Designing a minibinder for a Ruminococcus conserved domain protein

The target is a conserved domain protein from Ruminococcus, or possibly one domain of it, with this sequence: MKKRKFTLKTEFGAEKVKFAISEYLESFIPGGGLYLGLMSWDEDLGCWTSYCDVSTNLPETSFLHVPPENAIYIRDDKYWYPALKEILTDEKLAFPTNRKLSSGYCTYDEWILSDKLKEIAEEIE

The binding site spreads mostly across strands and loops, mixing aromatic and acidic side chains. Facing it is an 88-residue minibinder, which starts as: GKIYRVKMRYNNYFIEFYIEAPDIEELEDYLIDLARELVGDPDAEVEVKRKGNKIKIYLKVENLPKYKIIRISQNIVKVVVLIEEVEQ

This is the structural model for those sequences.
């Protein structure tokens, strides 16, 4: 039985989270684009709600090279990122590369999603 | 009035600021208006849940196709706020 839910601890408290994933077949990113997001359990509503969009869909002009398969780009200044990074690495759900991209005034870290993450994440449209 | 430190999150947005308000109830009213502005619907119907220093503002907002998961919760957007009264 594979673990699908995780505890995301930020300054806003601990959240029970799970991953949402999608594939952009007609993506503006060369080689296809992957969306990764987080949902959190809301005890007051009794349902899963959207927490954040983990990946950012960068414009084609932001890339100097064709992105590798299963790559996503995470803005490095998001308040949830340090906590998410620990989950991704500790659970071996994704692997960081040495590459960073700049777009506007922001810097994005490149991550390669694992097969494990694709298996446990909920597919959305 | 009292000085409050406010931290708000909505999806990928995070803001932090200080504000003077007479009491928590007037601060909450301001935060509701700010949440409507953040989600881009000045007339959004809201429900507020407060537990201690955390306020959850649920806004009913139409036409959120970017947030497909939100449709499972009937187009409800959540803004989470932490408040702290600053000693003077």
């Amino acid at each position: 039985m594979k673990k699908r839910k995780f505890t995301l601890k930020t300054e806003f408290g601990a959240e029970k989270v799970k991953f949402a994933i999608s594939e952009y077949l007609e993506s503006f990113i060369p080689g296809g684009g992957l969306y990764l997001g987080l949902m959190s359990w809301d005890e007051d509503l009794g349902c899963w709600t959207s927490y954040c969009d983990v990946s950012t869909n960068l414009p084609e002009t932001s890339f100097l090279h064709v992105p590798p398969e299963n790559a996503i780009y995470i803005r490095d200044d998001k308040y949830w990122y340090p906590a998410l990074k620990e989950i991704l690495t500790d659970e071996k759900l994704a692997f960081p590369t040495n590459r960073k991209l700049s777009s506007g005034y922001c810097t994005y870290d490149e991550w390669i999603l694992s097969d494990k993450l694709k298996e446990i994440a909920e597919e959305i449209e | 009035g009292k000085i409050y430190r406010v931290k708000m999150r909505y999806n990928n947005y995070f803001i932090e600021f200080y504000i003077e308000a007479p009491d928590i109830e007037e601060l909450e009213d301001y935060l509701i208006d700010l949440a409507r502005e953040l989600v881009g619907d000045p007339d959004a119907e809201v429900e507020v849940k407060r537990k201690g220093n955390k306020i959850k503002i649920y806004l009913k907002v139409e036409n959120l196709p970017k947030y497909k998961i939100i449709r499972i919760s009937q187009n409800i957007v959540k803004v989470v706020v932490l408040i702290e009264e600053v000693e003077q």

The site's landmarks are target Phe12, Tyr51, Tyr79 and Trp80, along with the acidic pair Asp42 and Asp44. Every structure and binding effect here is computed rather than measured, so treat each as a plausible guess. Each design adds substitutions to the parent, the best design so far, and only a predicted gain carries them forward.

Design 1. Q: What do Asn12Asp and Lys54Phe do to the starting binder? A: They give a predicted loss. Binder Asn12 hydrogen-bonds to target Trp80 and the backbone of Asp53. Aspartate gives up those bonds and, despite a salt bridge to target Lys78, puts a negative charge beside Asp53, which probably repels it. Binder Phe54 rests against target Phe12 but loses the lysine's bond to its backbone.

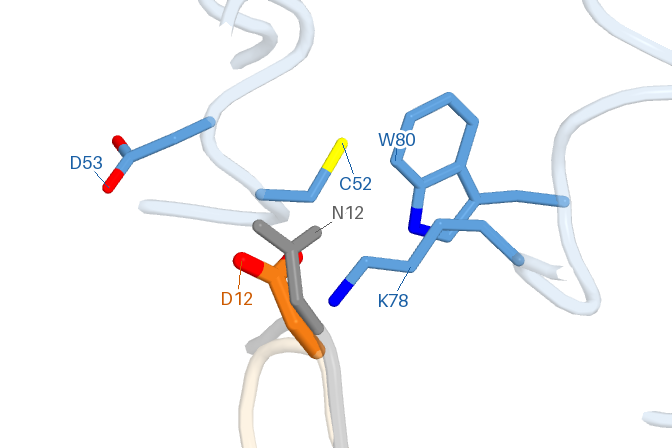
Asn12Asp near target Asp53, Lys78 and Trp80, with the old side chain gray, the new one orange and target residues blue. Each close-up shows one of several predicted models, with close polar atoms joined by dashes; the text follows the consensus of the predictions, so the two can differ.

Design 2. Q: How about Asn12Ala with Phe14Val? A: The predicted effect is positive, and this becomes the parent. Binder Ala12 still sits against target Trp80, and its backbone now hydrogen-bonds to Arg75 and Trp80. Valine keeps the old ring's contacts with target Phe12 and Tyr79, though not Glu11. The smaller side chains may let this region settle more snugly, but neither can be credited alone.

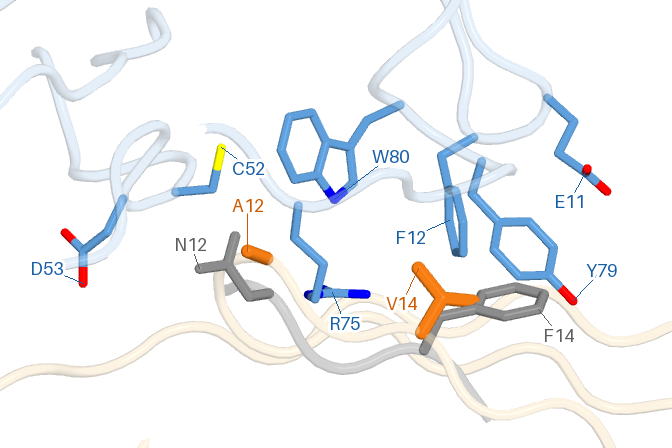
Asn12Ala and Phe14Val with target Phe12, Arg75, Tyr79 and Trp80.

Design 3. Q: What follows from Lys7Leu, Arg9Lys, Asn63Glu and Ile72Asn? A: A predicted gain, so all four enter the parent. Binder Leu7 gives up a salt bridge to target Glu11 but still touches it and Phe12 while adding Tyr79, plausibly a good nonpolar match for those rings. Binder Lys9 preserves arginine's contacts, including a hydrogen bond to the target's Tyr51 backbone. Position 63 stays off the interface, and position 72 lets go of target Met39, Trp48 and Thr49.

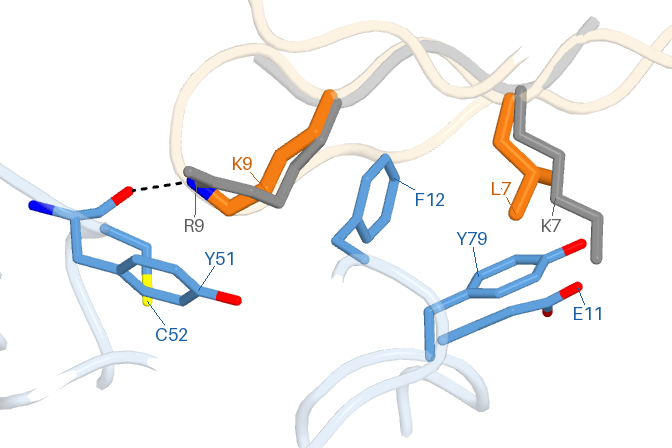
Lys7Leu and Arg9Lys beside target Glu11, Phe12, Tyr51 and Tyr79.

Design 4. Q: Where do Leu7Asn, Lys54Met, Tyr58Leu and Arg71Lys lead? A: To a large predicted loss, with the binder shifting position. Polar Asn7 keeps only target Phe12 of leucine's three partners. Methionine cannot reproduce lysine's bonds to target Glu15 and the Phe12 backbone, and binder Leu58 lacks the hydroxyl to hydrogen-bond with target Asp42. Weakening several anchors together may explain the shift.

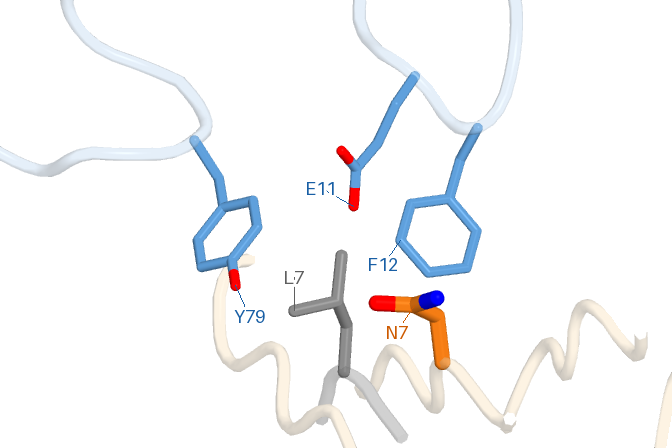
Leu7Asn with target Glu11, Phe12 and Tyr79.

Design 5. Q: What happens with Lys54Leu and Lys56Arg? A: Predicted binding is essentially unchanged, and the parent stays. Leucine replaces the polar bonds at position 54 with packing against target Phe12. Arginine only grazes target Asp44, where lysine forms salt bridges to both Asp42 and Asp44. Those bonds seem dispensable in this combination.

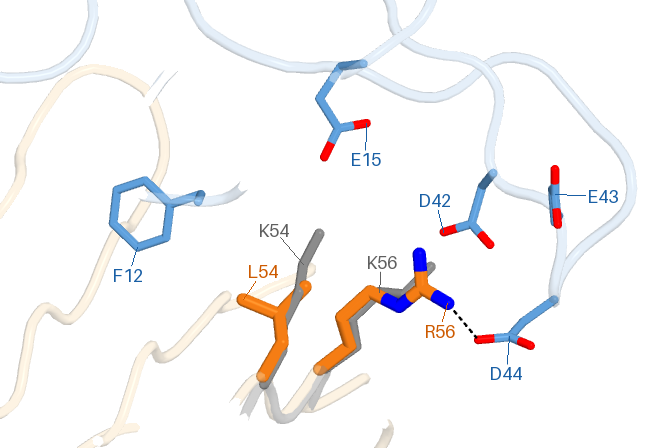
Lys54Leu and Lys56Arg near target Phe12, Glu15, Asp42 and Asp44.

Design 6. Q: And Arg5Asn, Glu16Val, Lys68His and Val80Trp? A: They are predicted to diminish binding sharply. The binder cannot be placed reliably, so its new contacts are unknown. The substitutions remove charges at positions 5 and 16 that pair with target Glu11 and Lys78, and tryptophan may be too bulky for valine's spot against target Phe12.

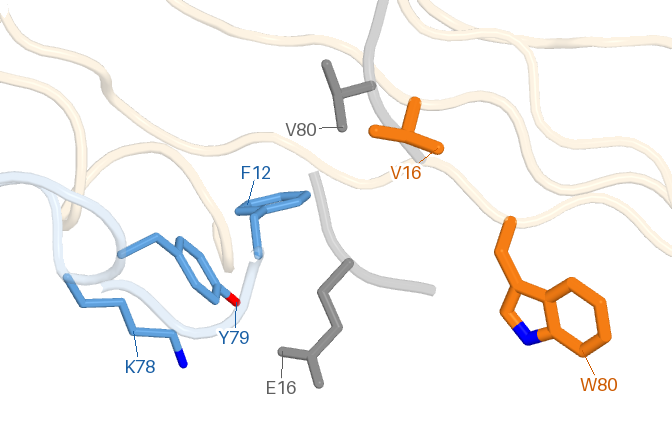
Val80Trp and Glu16Val, laid onto the parent's pose, with target Phe12, Lys78 and Tyr79.

Design 7. Q: How do Lys9Leu, Tyr13Val, Glu25Ala and Leu82Ala fare? A: The predicted effect is negative. Binder Leu9 still lies against target Phe12 and Tyr51, but its side chain cannot hydrogen-bond to the Tyr51 backbone. The smaller binder Val13 hardly reaches target Arg75, and position 82 loses target Glu11. New contacts elsewhere apparently do not compensate.

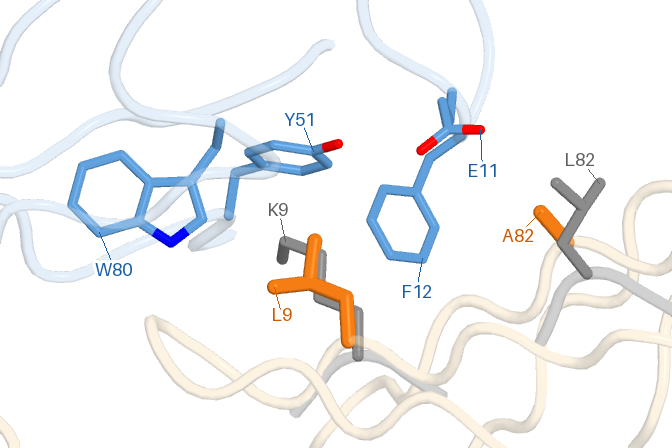
Lys9Leu and Leu82Ala beside target Glu11, Phe12 and Tyr51.

Design 8. Q: What if Lys9Leu comes with Lys68Asn, Arg71Gln and Lys78His? A: The result is a large predicted loss. Position 9 again loses its bond to the target backbone. In addition, binder Lys78 normally forms a salt bridge with target Asp42 and a hydrogen bond with Thr49, whereas the shorter, mostly neutral histidine just brushes Thr49 and Ser50. That may contribute to the steeper drop.

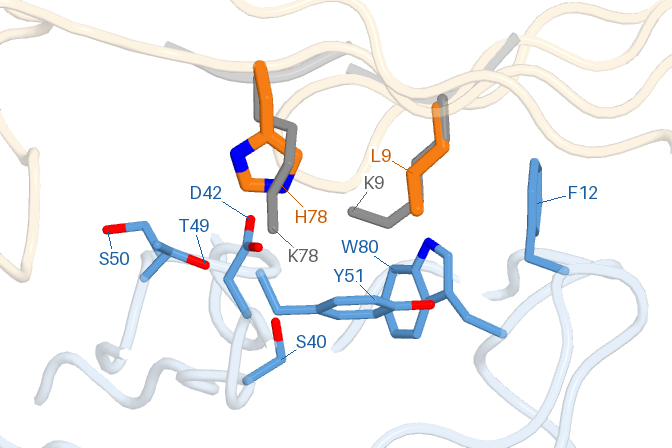
Lys9Leu and Lys78His with target Phe12, Asp42, Thr49 and Tyr51.

Design 9. Q: What comes of Ala12Val, Lys51Tyr, Ile70Val and Lys78Asn? A: They are predicted to diminish binding. Binder Val12 adds contacts with target Cys52 and Asp53, but positions 51 and 78 surrender salt bridges to target Asp44 and Asp42, the first replaced by a hydrogen bond. Shortening binder Ile70 also loses target Ala20 and Met39. Reduced charge pairing and packing could both matter.

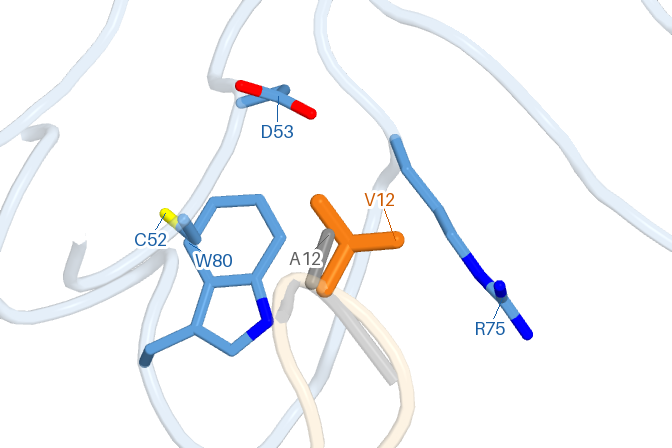
Ala12Val among target Cys52, Asp53, Arg75 and Trp80.

Design 10. Q: What is the effect of Arg5Ile, Val14Glu, Lys56Gln and Ile70Leu? A: The predicted effect is strongly negative, and the binder moves. Target Glu11 loses its partner, binder Arg5, and instead faces a like charge in binder Glu14, a likely source of repulsion. Glutamine offers a hydrogen bond to target Asp44 in place of lysine's salt bridges, while position 70 trades target Ala20 for Ile124.

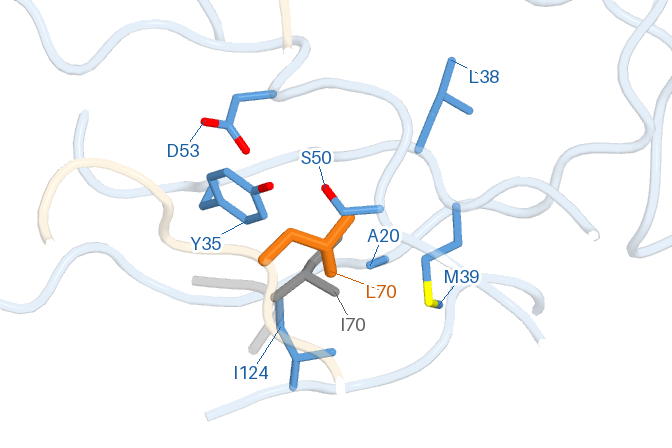
Ile70Leu with target Ala20, Met39, Ser50 and Ile124.

Design 11. Q: What do Ile19Val and Ile69Val bring? A: No appreciable predicted change, so neither is kept. Position 19 is off the interface, and binder Val69 retains target Tyr35 while adding Ile124. Valine appears to be an adequate nonpolar stand-in.

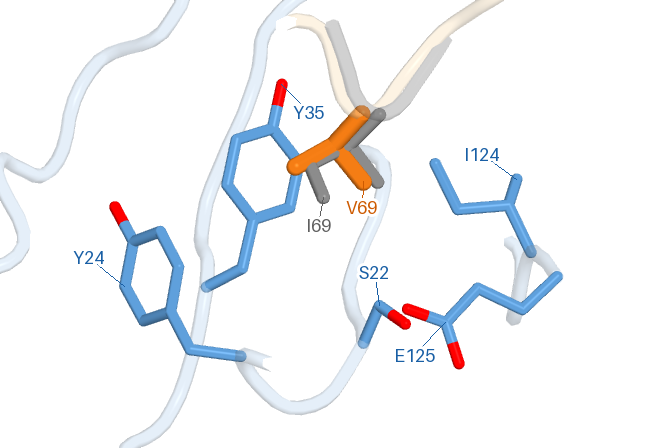
Ile69Val near target Tyr35 and Ile124.

Design 12. Q: How does the binder respond to Lys9Met, Ala12Gly, Tyr13Val and Ile69Lys? A: With a predicted loss. Glycine keeps alanine's backbone hydrogen bonds but has no methyl group to lay against target Trp80. Methionine preserves packing at position 9 without the bond to the target's Tyr51 backbone. Position 13 nearly loses target Arg75, and position 69 leaves target Tyr35, so the cost may be shared.

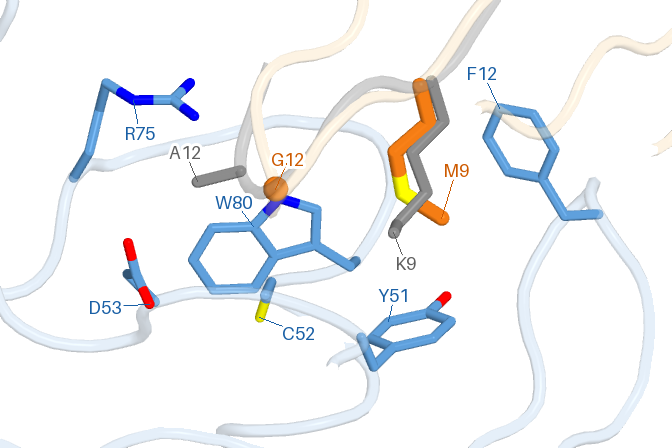
Ala12Gly and Lys9Met with target Phe12, Tyr51, Arg75 and Trp80.

Design 13. Q: What about Lys56Arg paired with Val80Leu? A: The predicted effect is about neutral, and the parent stands. Arginine keeps the salt bridge to target Asp44 but not Asp42, while leucine reaches target Tyr51 as well as Phe12. The two changes may offset each other, or each may matter little.

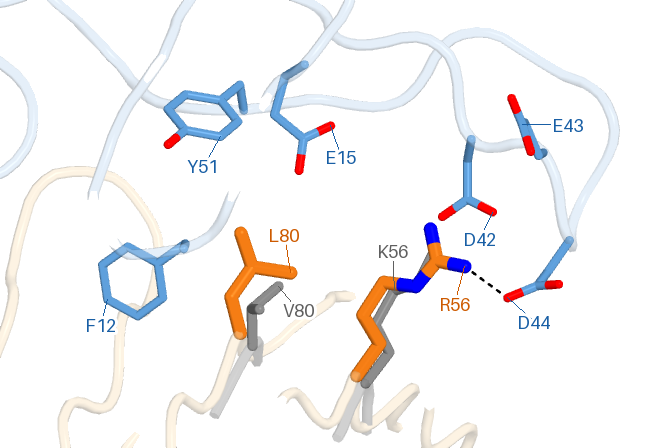
Lys56Arg and Val80Leu beside target Phe12, Asp42, Asp44 and Tyr51.

Design 14. Q: Where do Leu7Glu, Ala12Asp, Lys56Met and Ile70Lys take the design? A: To a large predicted loss, with no trustworthy placement from which to read contacts. Judging from the parent, the new acids would lie near target Glu11 and Asp53, and methionine could not pair with target Asp42 or Asp44. Lysine would also bring charge to the nonpolar target residues Ala20 and Met39.

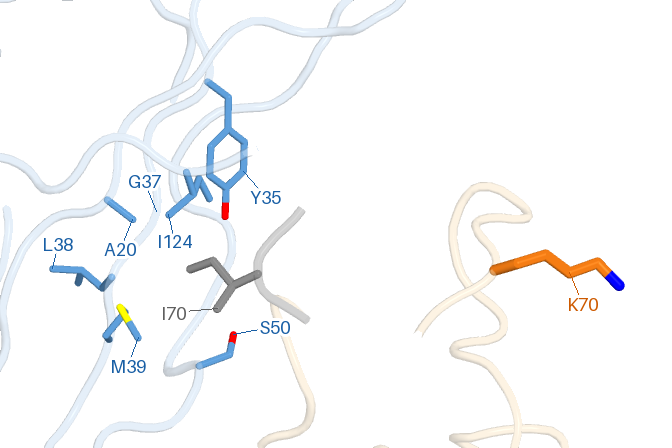
Ile70Lys, laid onto the parent's pose, with target Ala20, Met39 and Ser50.

Design 15. Q: How do Arg5Asp, Leu7Asn, Ala12Gly and Leu82Gln play out? A: They are predicted to diminish binding greatly. Reversing the charge at position 5 breaks the salt bridge to target Glu11. Positions 7 and 82, now polar, touch only target Phe12, and glycine again loses the packing against target Trp80. The aromatic surface probably prefers its earlier nonpolar cover.

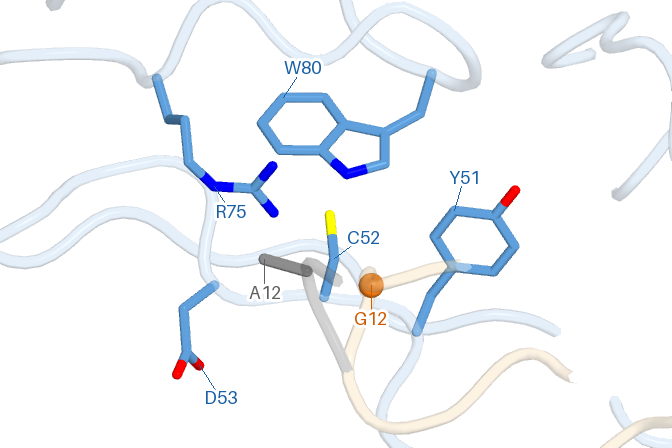
Ala12Gly near target Tyr51, Arg75 and Trp80.

Design 16. Q: What results from Ala12Met, Lys54Ser, Lys56Glu and Arg71Glu? A: A predicted loss. Methionine keeps alanine's contacts, and position 71 has no lasting ones before or after. Likelier causes are binder Glu56, which turns attraction to target Asp44 into a meeting of like charges, and perhaps binder Ser54, which no longer reaches target Phe12 or Glu15.

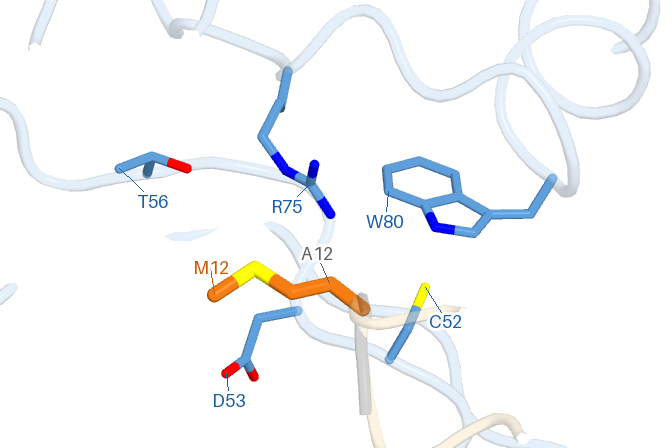
Ala12Met among target Cys52, Asp53, Arg75 and Trp80.

Design 17. Q: What do Leu7Val, Ile70Met, Leu82Met and Glu84Val do? A: Their predicted effect is negative. Binder Met70 loses isoleucine's hold on target Ala20 and Met39 and only skims Ser50, suggesting that shape matters here. Position 7 loses target Glu11, while position 82 keeps its partners. Removing the like charge of binder Glu84 from beside target Glu11 does not rescue the combination.

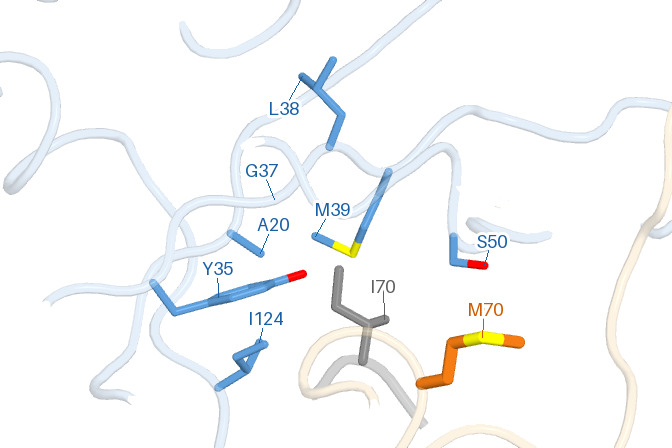
Ile70Met with target Ala20, Met39 and Ser50.

The best design overall is design 3, a large predicted gain over the start with a confidently modelled interface. It carries Lys7Leu, Arg9Lys, Asn12Ala, Phe14Val, Asn63Glu and Ile72Asn: GKIYRVLMKYNAYVIEFYIEAPDIEELEDYLIDLARELVGDPDAEVEVKRKGNKIKIYLKVEELPKYKIIRNSQNIVKVVVLIEEVEQ

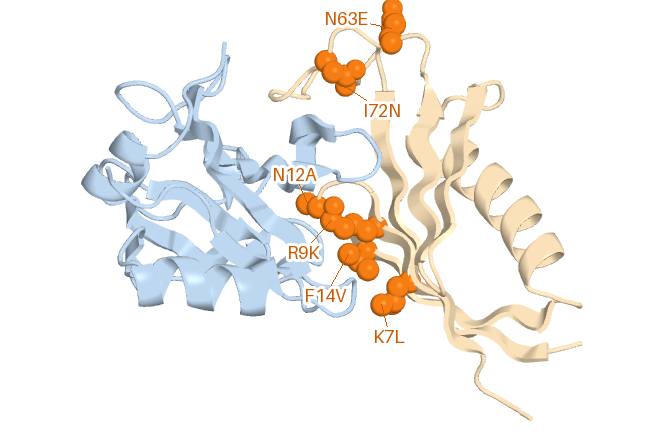
The whole final complex, with the target pale blue, the binder pale orange and side chains that differ from the start as orange spheres.

So what does this target want? Because the substitutions always come in groups, preferences at single positions are inferences. The predictions favor moderately sized nonpolar side chains around target Phe12 and Tyr79, supplied by binder Leu7, Val14, Val80 and Leu82. They also favor alanine at binder position 12 against target Trp80, isoleucine at 70 against target Ala20 and Met39, and a long hydrogen-bond donor such as lysine at 9 for the target's Tyr51 backbone.

Around that packing, the predictions favor complementary polar groups. Binder Arg5 meets target Glu11, binder Glu16 meets target Lys78, and binder Lys51, Lys56, Tyr58 and Lys78 engage target Asp42 and Asp44. There seems to be room for leucine at binder positions 54 and 80, arginine at 56 and valine at 69. The predictions argue against new acids at 5, 7, 12, 14 or 56, polar replacements for the leucines covering target Phe12, a very bulky residue at 80, and giving up the binder's positive charge at 9 or 78.